# Tuning a minibinder against a Sel1 repeat protein

The target is a Sel1 repeat family protein from Blepharisma stoltei, possibly a single domain of it: MQDYGSVNLRECIEMCVDTWFEDNREEAEKGHTEAMLIYSQLLFHGSRSREPDIRQAIFWLRKACKSSPEAAFRLGKLYQKGKYIEQDLEKAYFYYKLTTVFRCKCGNQKEAYHTNQISNVHPCYPNEATDAINSLPLTNSAKKKCEANFNAWRSSSLK

The starting design is a 65-residue minibinder: LREVLERFKRRSDRLSKAEANELVMEAGRASDDEETSVEVVLEFADLLERDFGIDMEALRRAASQ

Backbone model:
């Protein structure tokens, strides 16, 4: 007899999601970058008790881009696919380029994946962003112009 | 759920915490009112807590009732 009973999976997950909304909102408001990213995901998806809030989701995602290559990569993908926001391949290029300038936290290792500080190896978003740039349906001339625009922006932001 | 769990086991070393959270939310939205074995749910919680540091306490509490 190994019947431990059964539960409604959706109900169980929704209870977790409610907790995640509150905890990550608090941490994001304190300035914790990982929480900003997770909170933006929660806002994109909503829950049984909360409608999605796309405008706020993008706000927190953009804010996380200052410190998170994953956030920058995700925003680039949104512009590339035109999901939730109007497609804009030049902005997709910009955010993928932004992703590529983040330092690899694993030091000088040249691996496709890196060990995160909590658990396991995670993707190297700068490398994935480079691949994504190469796949954008832009002419080489357009990519060169986007690159120059990014470099100009980067120089002025460093001022 | 079993399919989602197998995807996590195969890809857990390639997912960020944010990606894992998203898959959990999608799994919940994809499941109807189907009942799932408590044993499978707890295995799911164990994996997510161990490999991603995701807070599954509310799910464990619900599954124990």
């Amino acid at each position: 007899m190994q019947d431990y009973g059964s539960v409604n999976l959706r109900e169980c997950i929704e209870m977790c999601v409610d907790t995640w909304f509150e905890d990550n909102r608090e941490e994001a408001e304190k300035g914790h970058t990982e929480a900003m990213l997770i909170y933006s995901q929660l806002l994109f998806h909503g829950s049984r008790s909360r409608e999605p809030d796309i405008r706020q989701a993008i706000f927190w995602l953009r804010k996380a881009c200052k410190s998170s290559p994953e956030a920058a990569f995700r925003l680039g993908k949104l512009y590339q696919k035109g999901k939730y926001i109007e497609q804009d391949l030049e902005k997709a290029y910009f955010y993928y380029k932004l992703t590529t300038v983040f330092r690899c936290k694993c030091g000088n290792q040249k691996e496709a994946y890196h060990t995160n500080q909590i658990s396991n190896v995670h993707p190297c978003y700068p490398n994935e962003a480079t691949d994504a740039i190469n796949s954008l349906p832009l002419t080489n001339s357009a990519k060169k112009k986007c690159e120059a625009n990014f470099n100009a922006w980067r120089s002025s932001s460093l001022k | 759920l079993r399919e989602v769990l197998e995807r996590f086991k195969r890809r857990s070393d390639r997912l960020s915490k944010a990606e894992a959270n998203e898959l959990v939310m999608e799994a919940g939205r994809a499941s109807d009112d189907e009942e799932t074995s408590v044993e499978v749910v707890l295995e799911f919680a164990d994996l997510l807590e161990r490999d991603f540091g995701i807070d599954m306490e509310a799910l464990r509490r619900a599954a124990s009732q």

The site has three parts. Near the target's N-terminus, G5 to V7 pair with a short binder strand. Next comes a largely hydrophobic helical face, including target L9, C12, I13, C16 and W20. Beyond it, target L37, I38, H45, E70, R74 and Y125 meet the binder's second helix and the loop before it.

All structures and changes in binding here come from computation, not experiment. Each variant mutates the working design, the highest ranked up to that point, and is compared with it.

## Variant 1

A27→L is predicted to be harmless, ranking about level with the start. In binder helix 2, alanine only grazes target I13, while leucine rests against both L9 and I13. The greasy side chain suits these neighbours but brings no clear gain, so it is not kept.

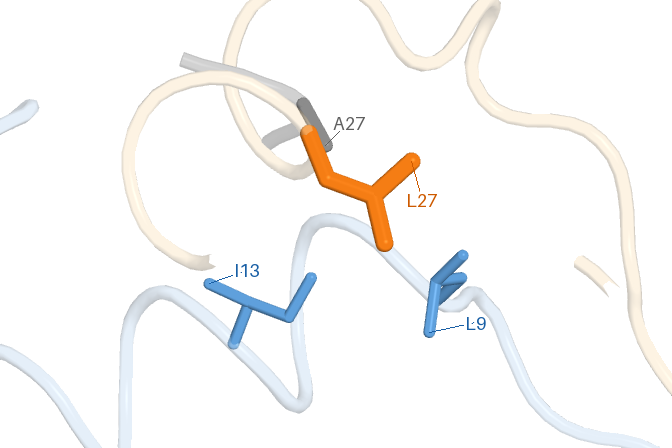
A27→L beside target L9 and I13, with the old side chain gray, the new one orange and target residues blue. Throughout, dashed lines are the polar contacts of just the one model drawn; the text counts only contacts that most of the models share.

## Variant 2

S31→T + D33→H + V38→F + E39→W ranks far lower. The variant has no reliable docked position, so its contacts cannot be read. Of the original residues, V38 does the most, lying against target G5 and S6 with a backbone hydrogen bond to G5. Phenylalanine may be too bulky there.

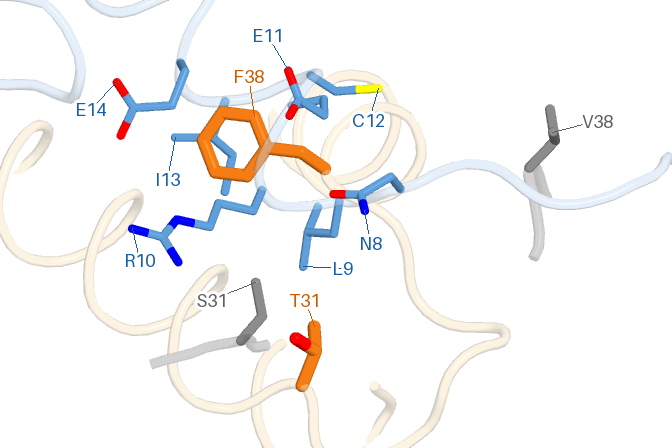
V38→F and S31→T near target N8 to E14, with the variant laid onto the earlier pose.

## Variant 3

L1→M + E34→Y + F52→L + A62→L is predicted to weaken binding sharply, and the model cannot place the binder with confidence. Originally, binder L1 touches target L9, and A62 sits against target C12 and M15. Either contact could be disturbed, but no single cause can be picked out.

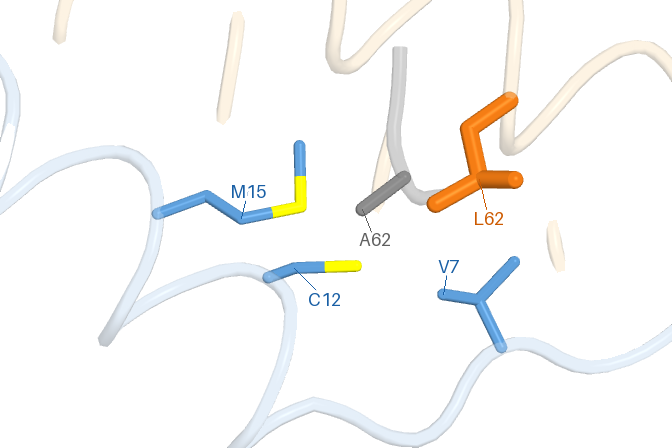
A62→L with target V7, C12 and M15.

## Variant 4

E34→M + E35→D + V38→F + E39→M is far inferior by the score, again without a dependable pose. These mutations cluster around the binder's strand, where E35 hydrogen-bonds to target S6. V38→F recurs from variant 2, which makes it a suspect without isolating it.

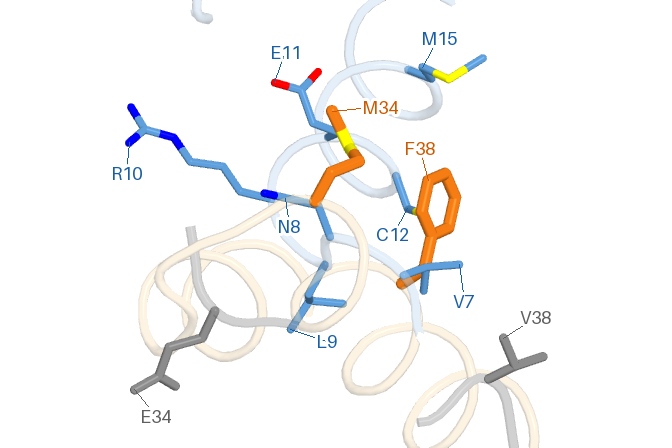
V38→F and E34→M near target V7 to C12 and M15, with the variant laid onto the earlier pose.

## Variant 5

E35→R alone is predicted to be very harmful. A long, positive side chain replaces the glutamate bonded to target S6, and the binder's placement becomes uncertain. With no trustworthy new contacts to inspect, the reason is unclear.

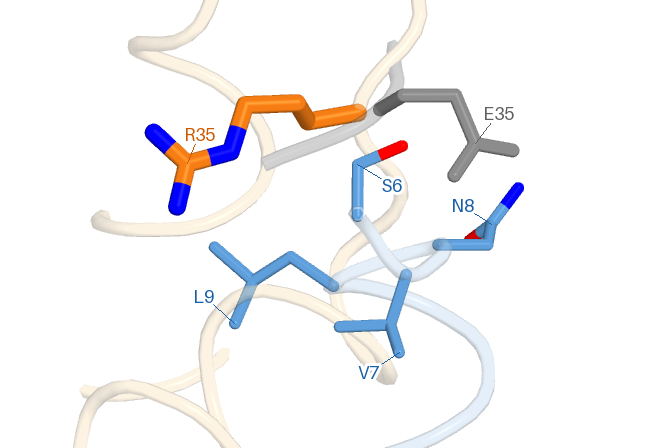
E35→R by target S6, V7, N8 and L9, with the variant laid onto the earlier pose.

## Variant 6

R14→K + A18→Q + E22→V + I54→L ranks much lower and yields no convincing complex. All four original residues touch the target: R14 at Y113, A18 at L37 and Q41, E22 at R74, and I54 at W20. Valine cannot reproduce E22's salt bridge, one plausible cost among several.

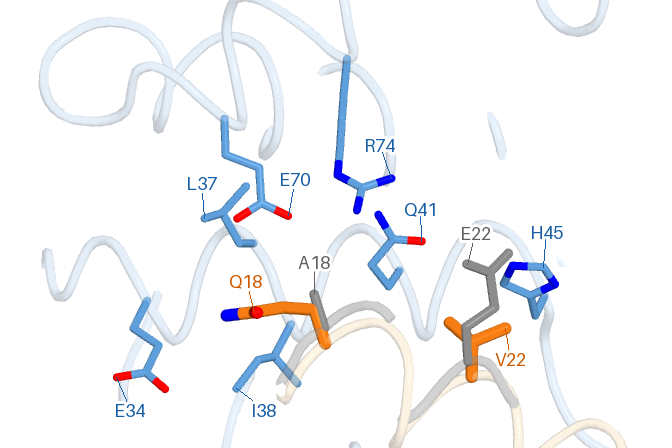
A18→Q and E22→V among target E34, L37, I38, Q41, H45, E70 and R74.

## Variant 7

N21→M is predicted to strengthen binding. The asparagine in binder helix 2 only skims target W20, I38 and Q41, whereas methionine settles against W20 and I38. A flexible, nonpolar side chain probably suits these hydrophobic neighbours better than a polar amide. N21→M joins the working design.

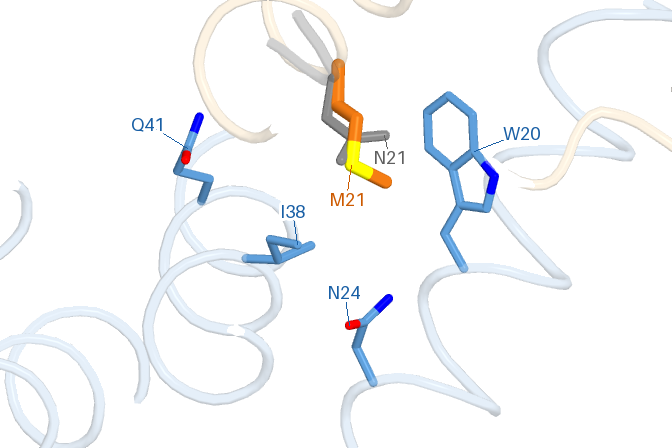
N21→M with target W20, N24, I38 and Q41.

## Variant 8

With E34→D + V38→I + D55→E + A63→P, the design ranks far lower. Binder I38 keeps the backbone bond to target G5, but its packing shifts from G5 and S6 to V7. Binder E55 retains the backbone bond to target W20. Proline may distort helix 4, which would fit the neighbouring A62 losing touch with target C12.

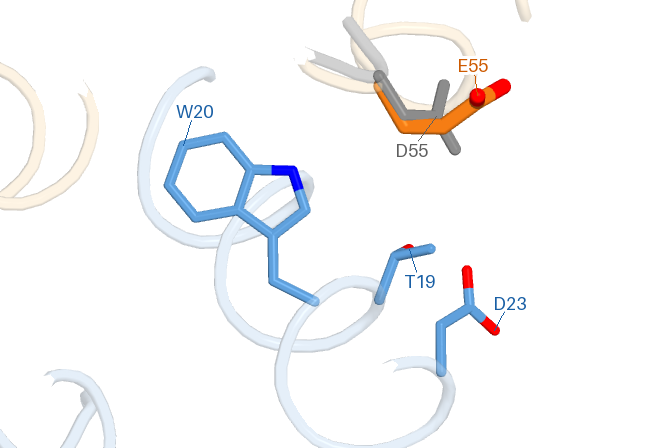
D55→E near target T19, W20 and D23.

## Variant 9

A18→F + E19→V + E22→Q + E34→K is predicted to weaken binding greatly. Binder F18 meets target Q41 and L42 instead of L37. Valine gives up E19's hydrogen bond to target Y125, and neutral glutamine loses E22's salt bridge to target R74 and its bonds to Q41 and H45. These polar losses probably outweigh a new salt bridge between binder D33 and target R10.

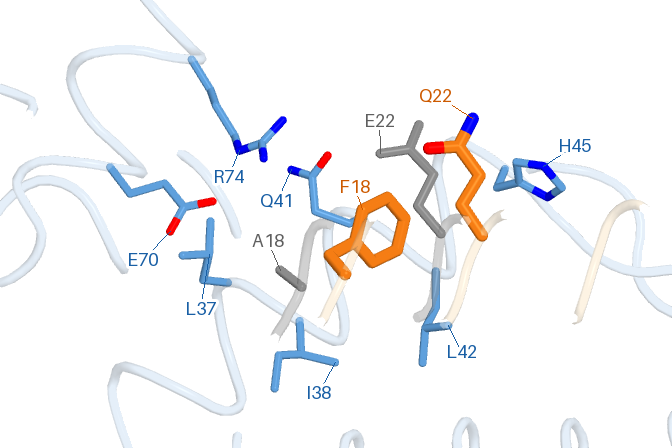
A18→F and E22→Q among target L37, I38, Q41, L42, H45, E70 and R74.

## Variant 10

K17→N + E19→H + T36→L + A62→F is inferior by the score. Binder L36 gains target L9, and F62 extends from target C12 to E11 and M15. However, position 17 trades packing against target I38 for hydrogen bonds to target E34 and N120, and position 19 swaps target Y125 for R74. Those exchanges may cost more than the added packing returns.

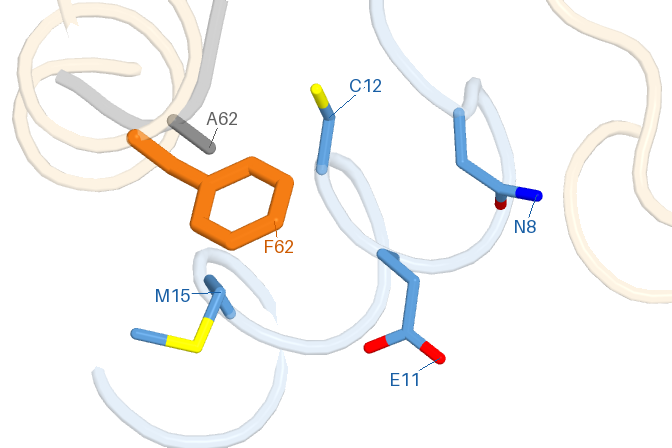
A62→F beside target N8, E11, C12 and M15.

## Variant 11

R14→V + L15→E + A18→I + E35→D is predicted to be harmful. Binder I18 reaches beyond target L37 to I38, Q41 and R74, yet nearby S16 and E19 lose their hydrogen bonds to target E70 and Y125. The branched side chain may be nudging this end of helix 2 aside, though the loop mutations could too. Binder D35 also drops the bond to target S6.

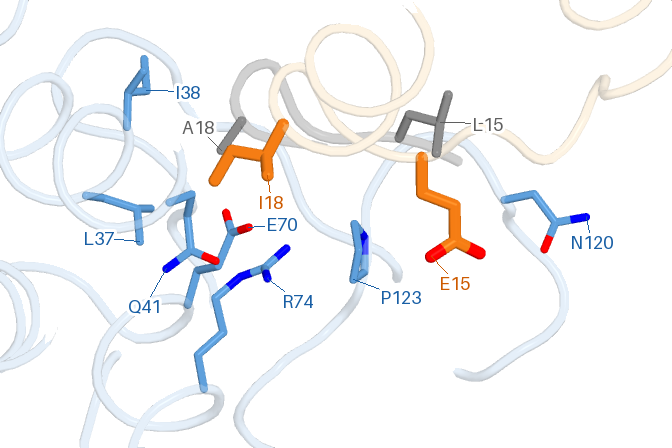
A18→I and L15→E with target L37, I38, Q41, E70, R74, N120 and P123.

## Variant 12

V24→F + E34→L + V41→Y + A58→R ranks far lower. Binder F24 reaches the same target I13 and W20 as valine, and Y41 now presses on I13 too. Arginine at 58 gives up alanine's close fit against target M15 and C16. Three large side chains, one charged, may overcrowd this hydrophobic face.

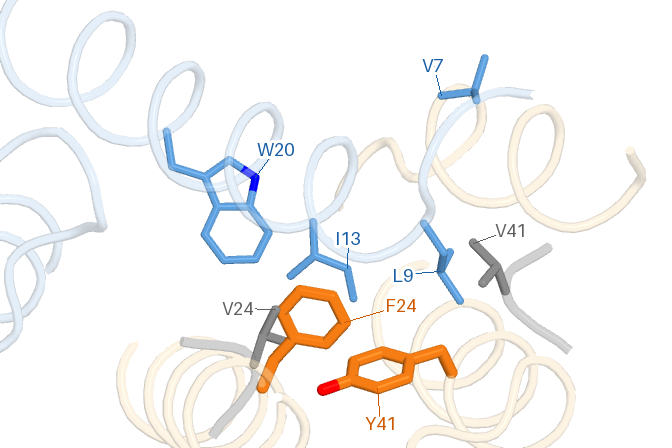
V24→F and V41→Y with target V7, L9, I13 and W20.

## Variant 13

M21→I + D32→S + D55→N + L59→E is predicted to weaken binding substantially. Binder I21 still contacts target W20 and I38, and N55 replaces a like-charge pairing with target D23 by a hydrogen bond. The likelier problem is binder E59, which loses target I13 and puts a charge on a greasy surface.

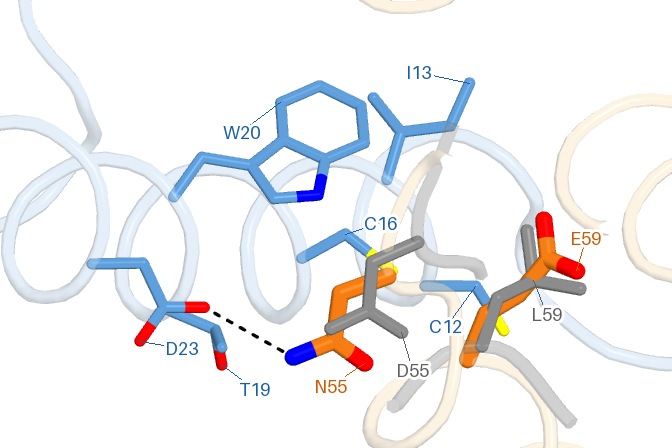
D55→N and L59→E along target C12, I13, C16, T19, W20 and D23.

## Variant 14

E19→W ranks lower. The glutamate sits near target E70, a like charge, but also hydrogen-bonds to target Y125. Tryptophan removes both interactions and only brushes E70 and R74, while binder E22 and R29 lose their bonds to target H45. The polar contacts appear to be worth more than relief from repulsion.

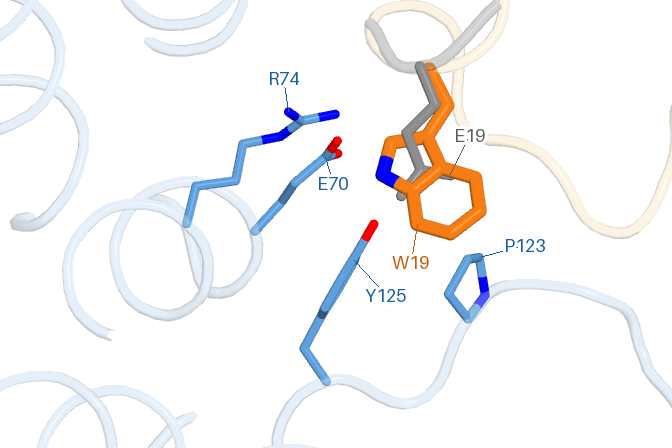
E19→W near target E70, R74, P123 and Y125.

## Variant 15

A27→L + E35→R + T36→V + L59→F is superior by the score, and all four mutations enter the working design. Binder L27 covers target L9 and I13, and V36 adds L9 while keeping its backbone pairing with V7. Binder F59 spreads from target C12 and I13 to L9 and C16, although A58 loses its contacts. Binder R35 lies along target S6 and V7, bonding to both the side chain and backbone of S6.

Three nonpolar side chains now converge on target L9, a plausible source of the gain. No one mutation earns the credit: in the starting design, A27→L alone was neutral and E35→R alone ranked far lower, so context seems to matter.

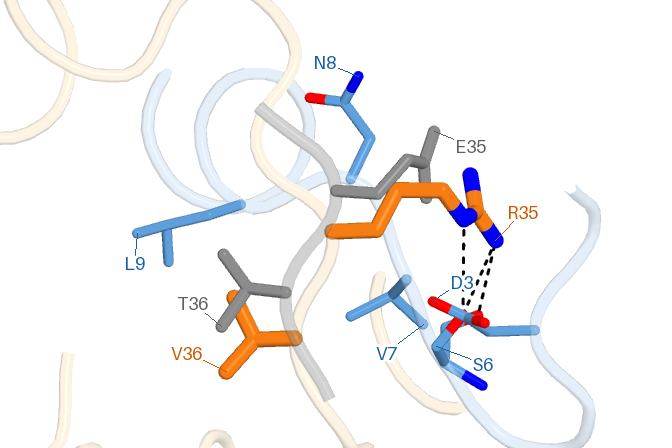
E35→R and T36→V against target D3, S6, V7, N8 and L9.

## Variant 16

D55→L is predicted to be severely harmful. Leucine removes the like-charge pairing with target D23 and touches C16, but the backbone hydrogen bond to target W20 disappears. Distant contacts go too, including the salt bridge from binder K17 to target E34. Perhaps aspartate helps shape this binder loop, and replacing it shifts the whole fit.

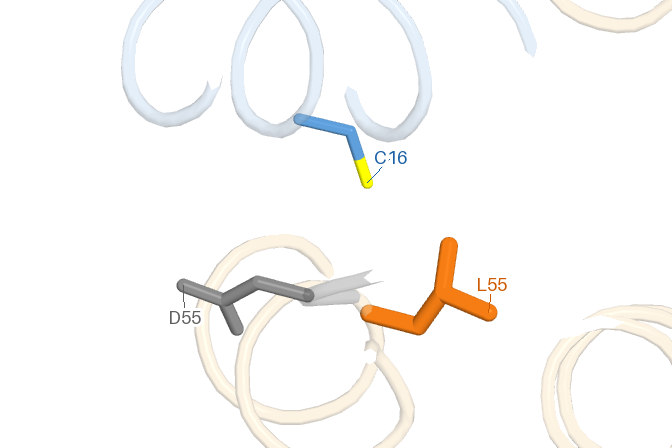
D55→L near target C16, with the old binder laid onto the new pose.

## Variant 17

D51→N leaves predicted binding essentially unchanged. Neither residue at this helix 3 position makes a lasting contact with the target, so the charge seems to matter little. The mutation is not kept.

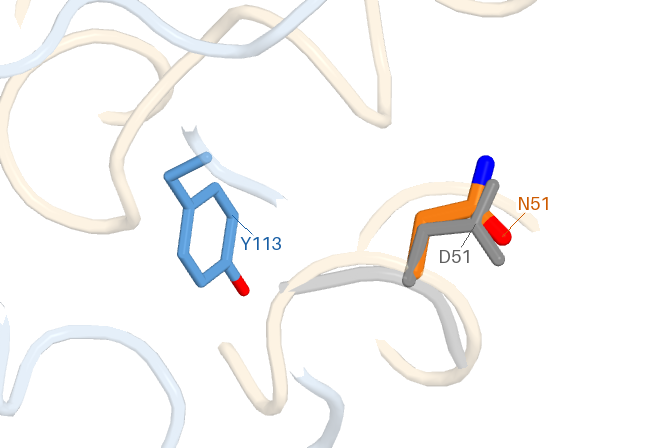
D51→N, shown with target Y113.

## Variant 18

S12→Q + M25→L + S31→W + V38→T ranks lower. Binder position 12 stays clear of the target, and W31 touches target L9 just as serine did. The shorter L25 keeps target H45 but loses L42, while T38 exchanges packing against target G5 and S6 for another hydrogen bond to G5. Lost nonpolar contact may explain the drop.

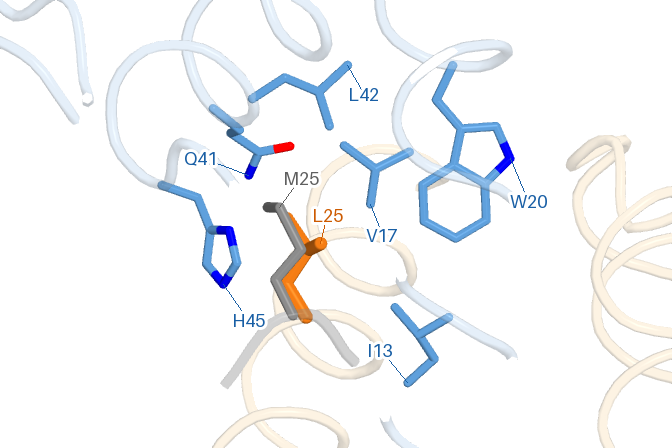
M25→L among target I13, V17, W20, Q41, L42 and H45.

## The final design

The best design is variant 15, carrying N21→M + A27→L + E35→R + T36→V + L59→F: LREVLERFKRRSDRLSKAEAMELVMELGRASDDERVSVEVVLEFADLLERDFGIDMEAFRRAASQ

It ranks far higher than the start, and its interface is predicted with confidence.

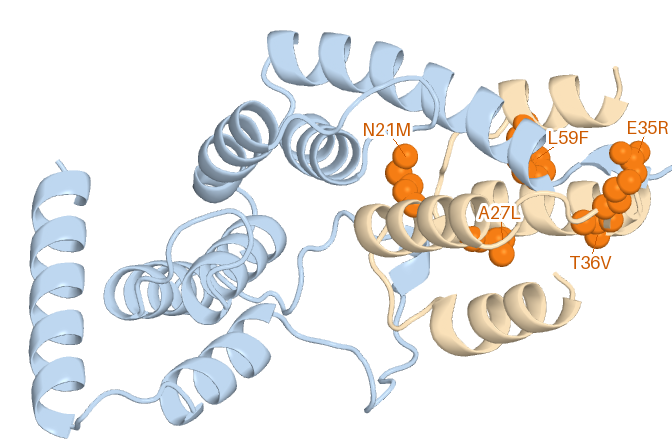
The final complex, with the target pale blue, the binder pale orange and side chains that differ from the start as orange spheres.

## What this target wants

The predictions favor nonpolar cover for the target's hydrophobic face. Methionine at binder 21, against target W20 and I38, is the one isolated gain. Binder L27, V36 and F59 gather around target L9, with V24 on I13 and W20, and M25 reaching L42 and H45. At the target's N-terminus, the favored design pairs backbones through binder V36 and V38. Its R35 bonds to target S6, but ranks well only alongside its companion mutations.

The predictions also favor keeping the polar contacts: binder E19 with target Y125, E22 with R74 and H45, and the D55 backbone with W20. E19 and D55 sit near like charges, yet hydrophobic replacements for each rank lower on their own.

Extra bulk at binder 18, a charge at 58 or 59, and any replacement of V38 appear only in lower-ranked variants. They are reasonable things to avoid, though each was tested only alongside other mutations.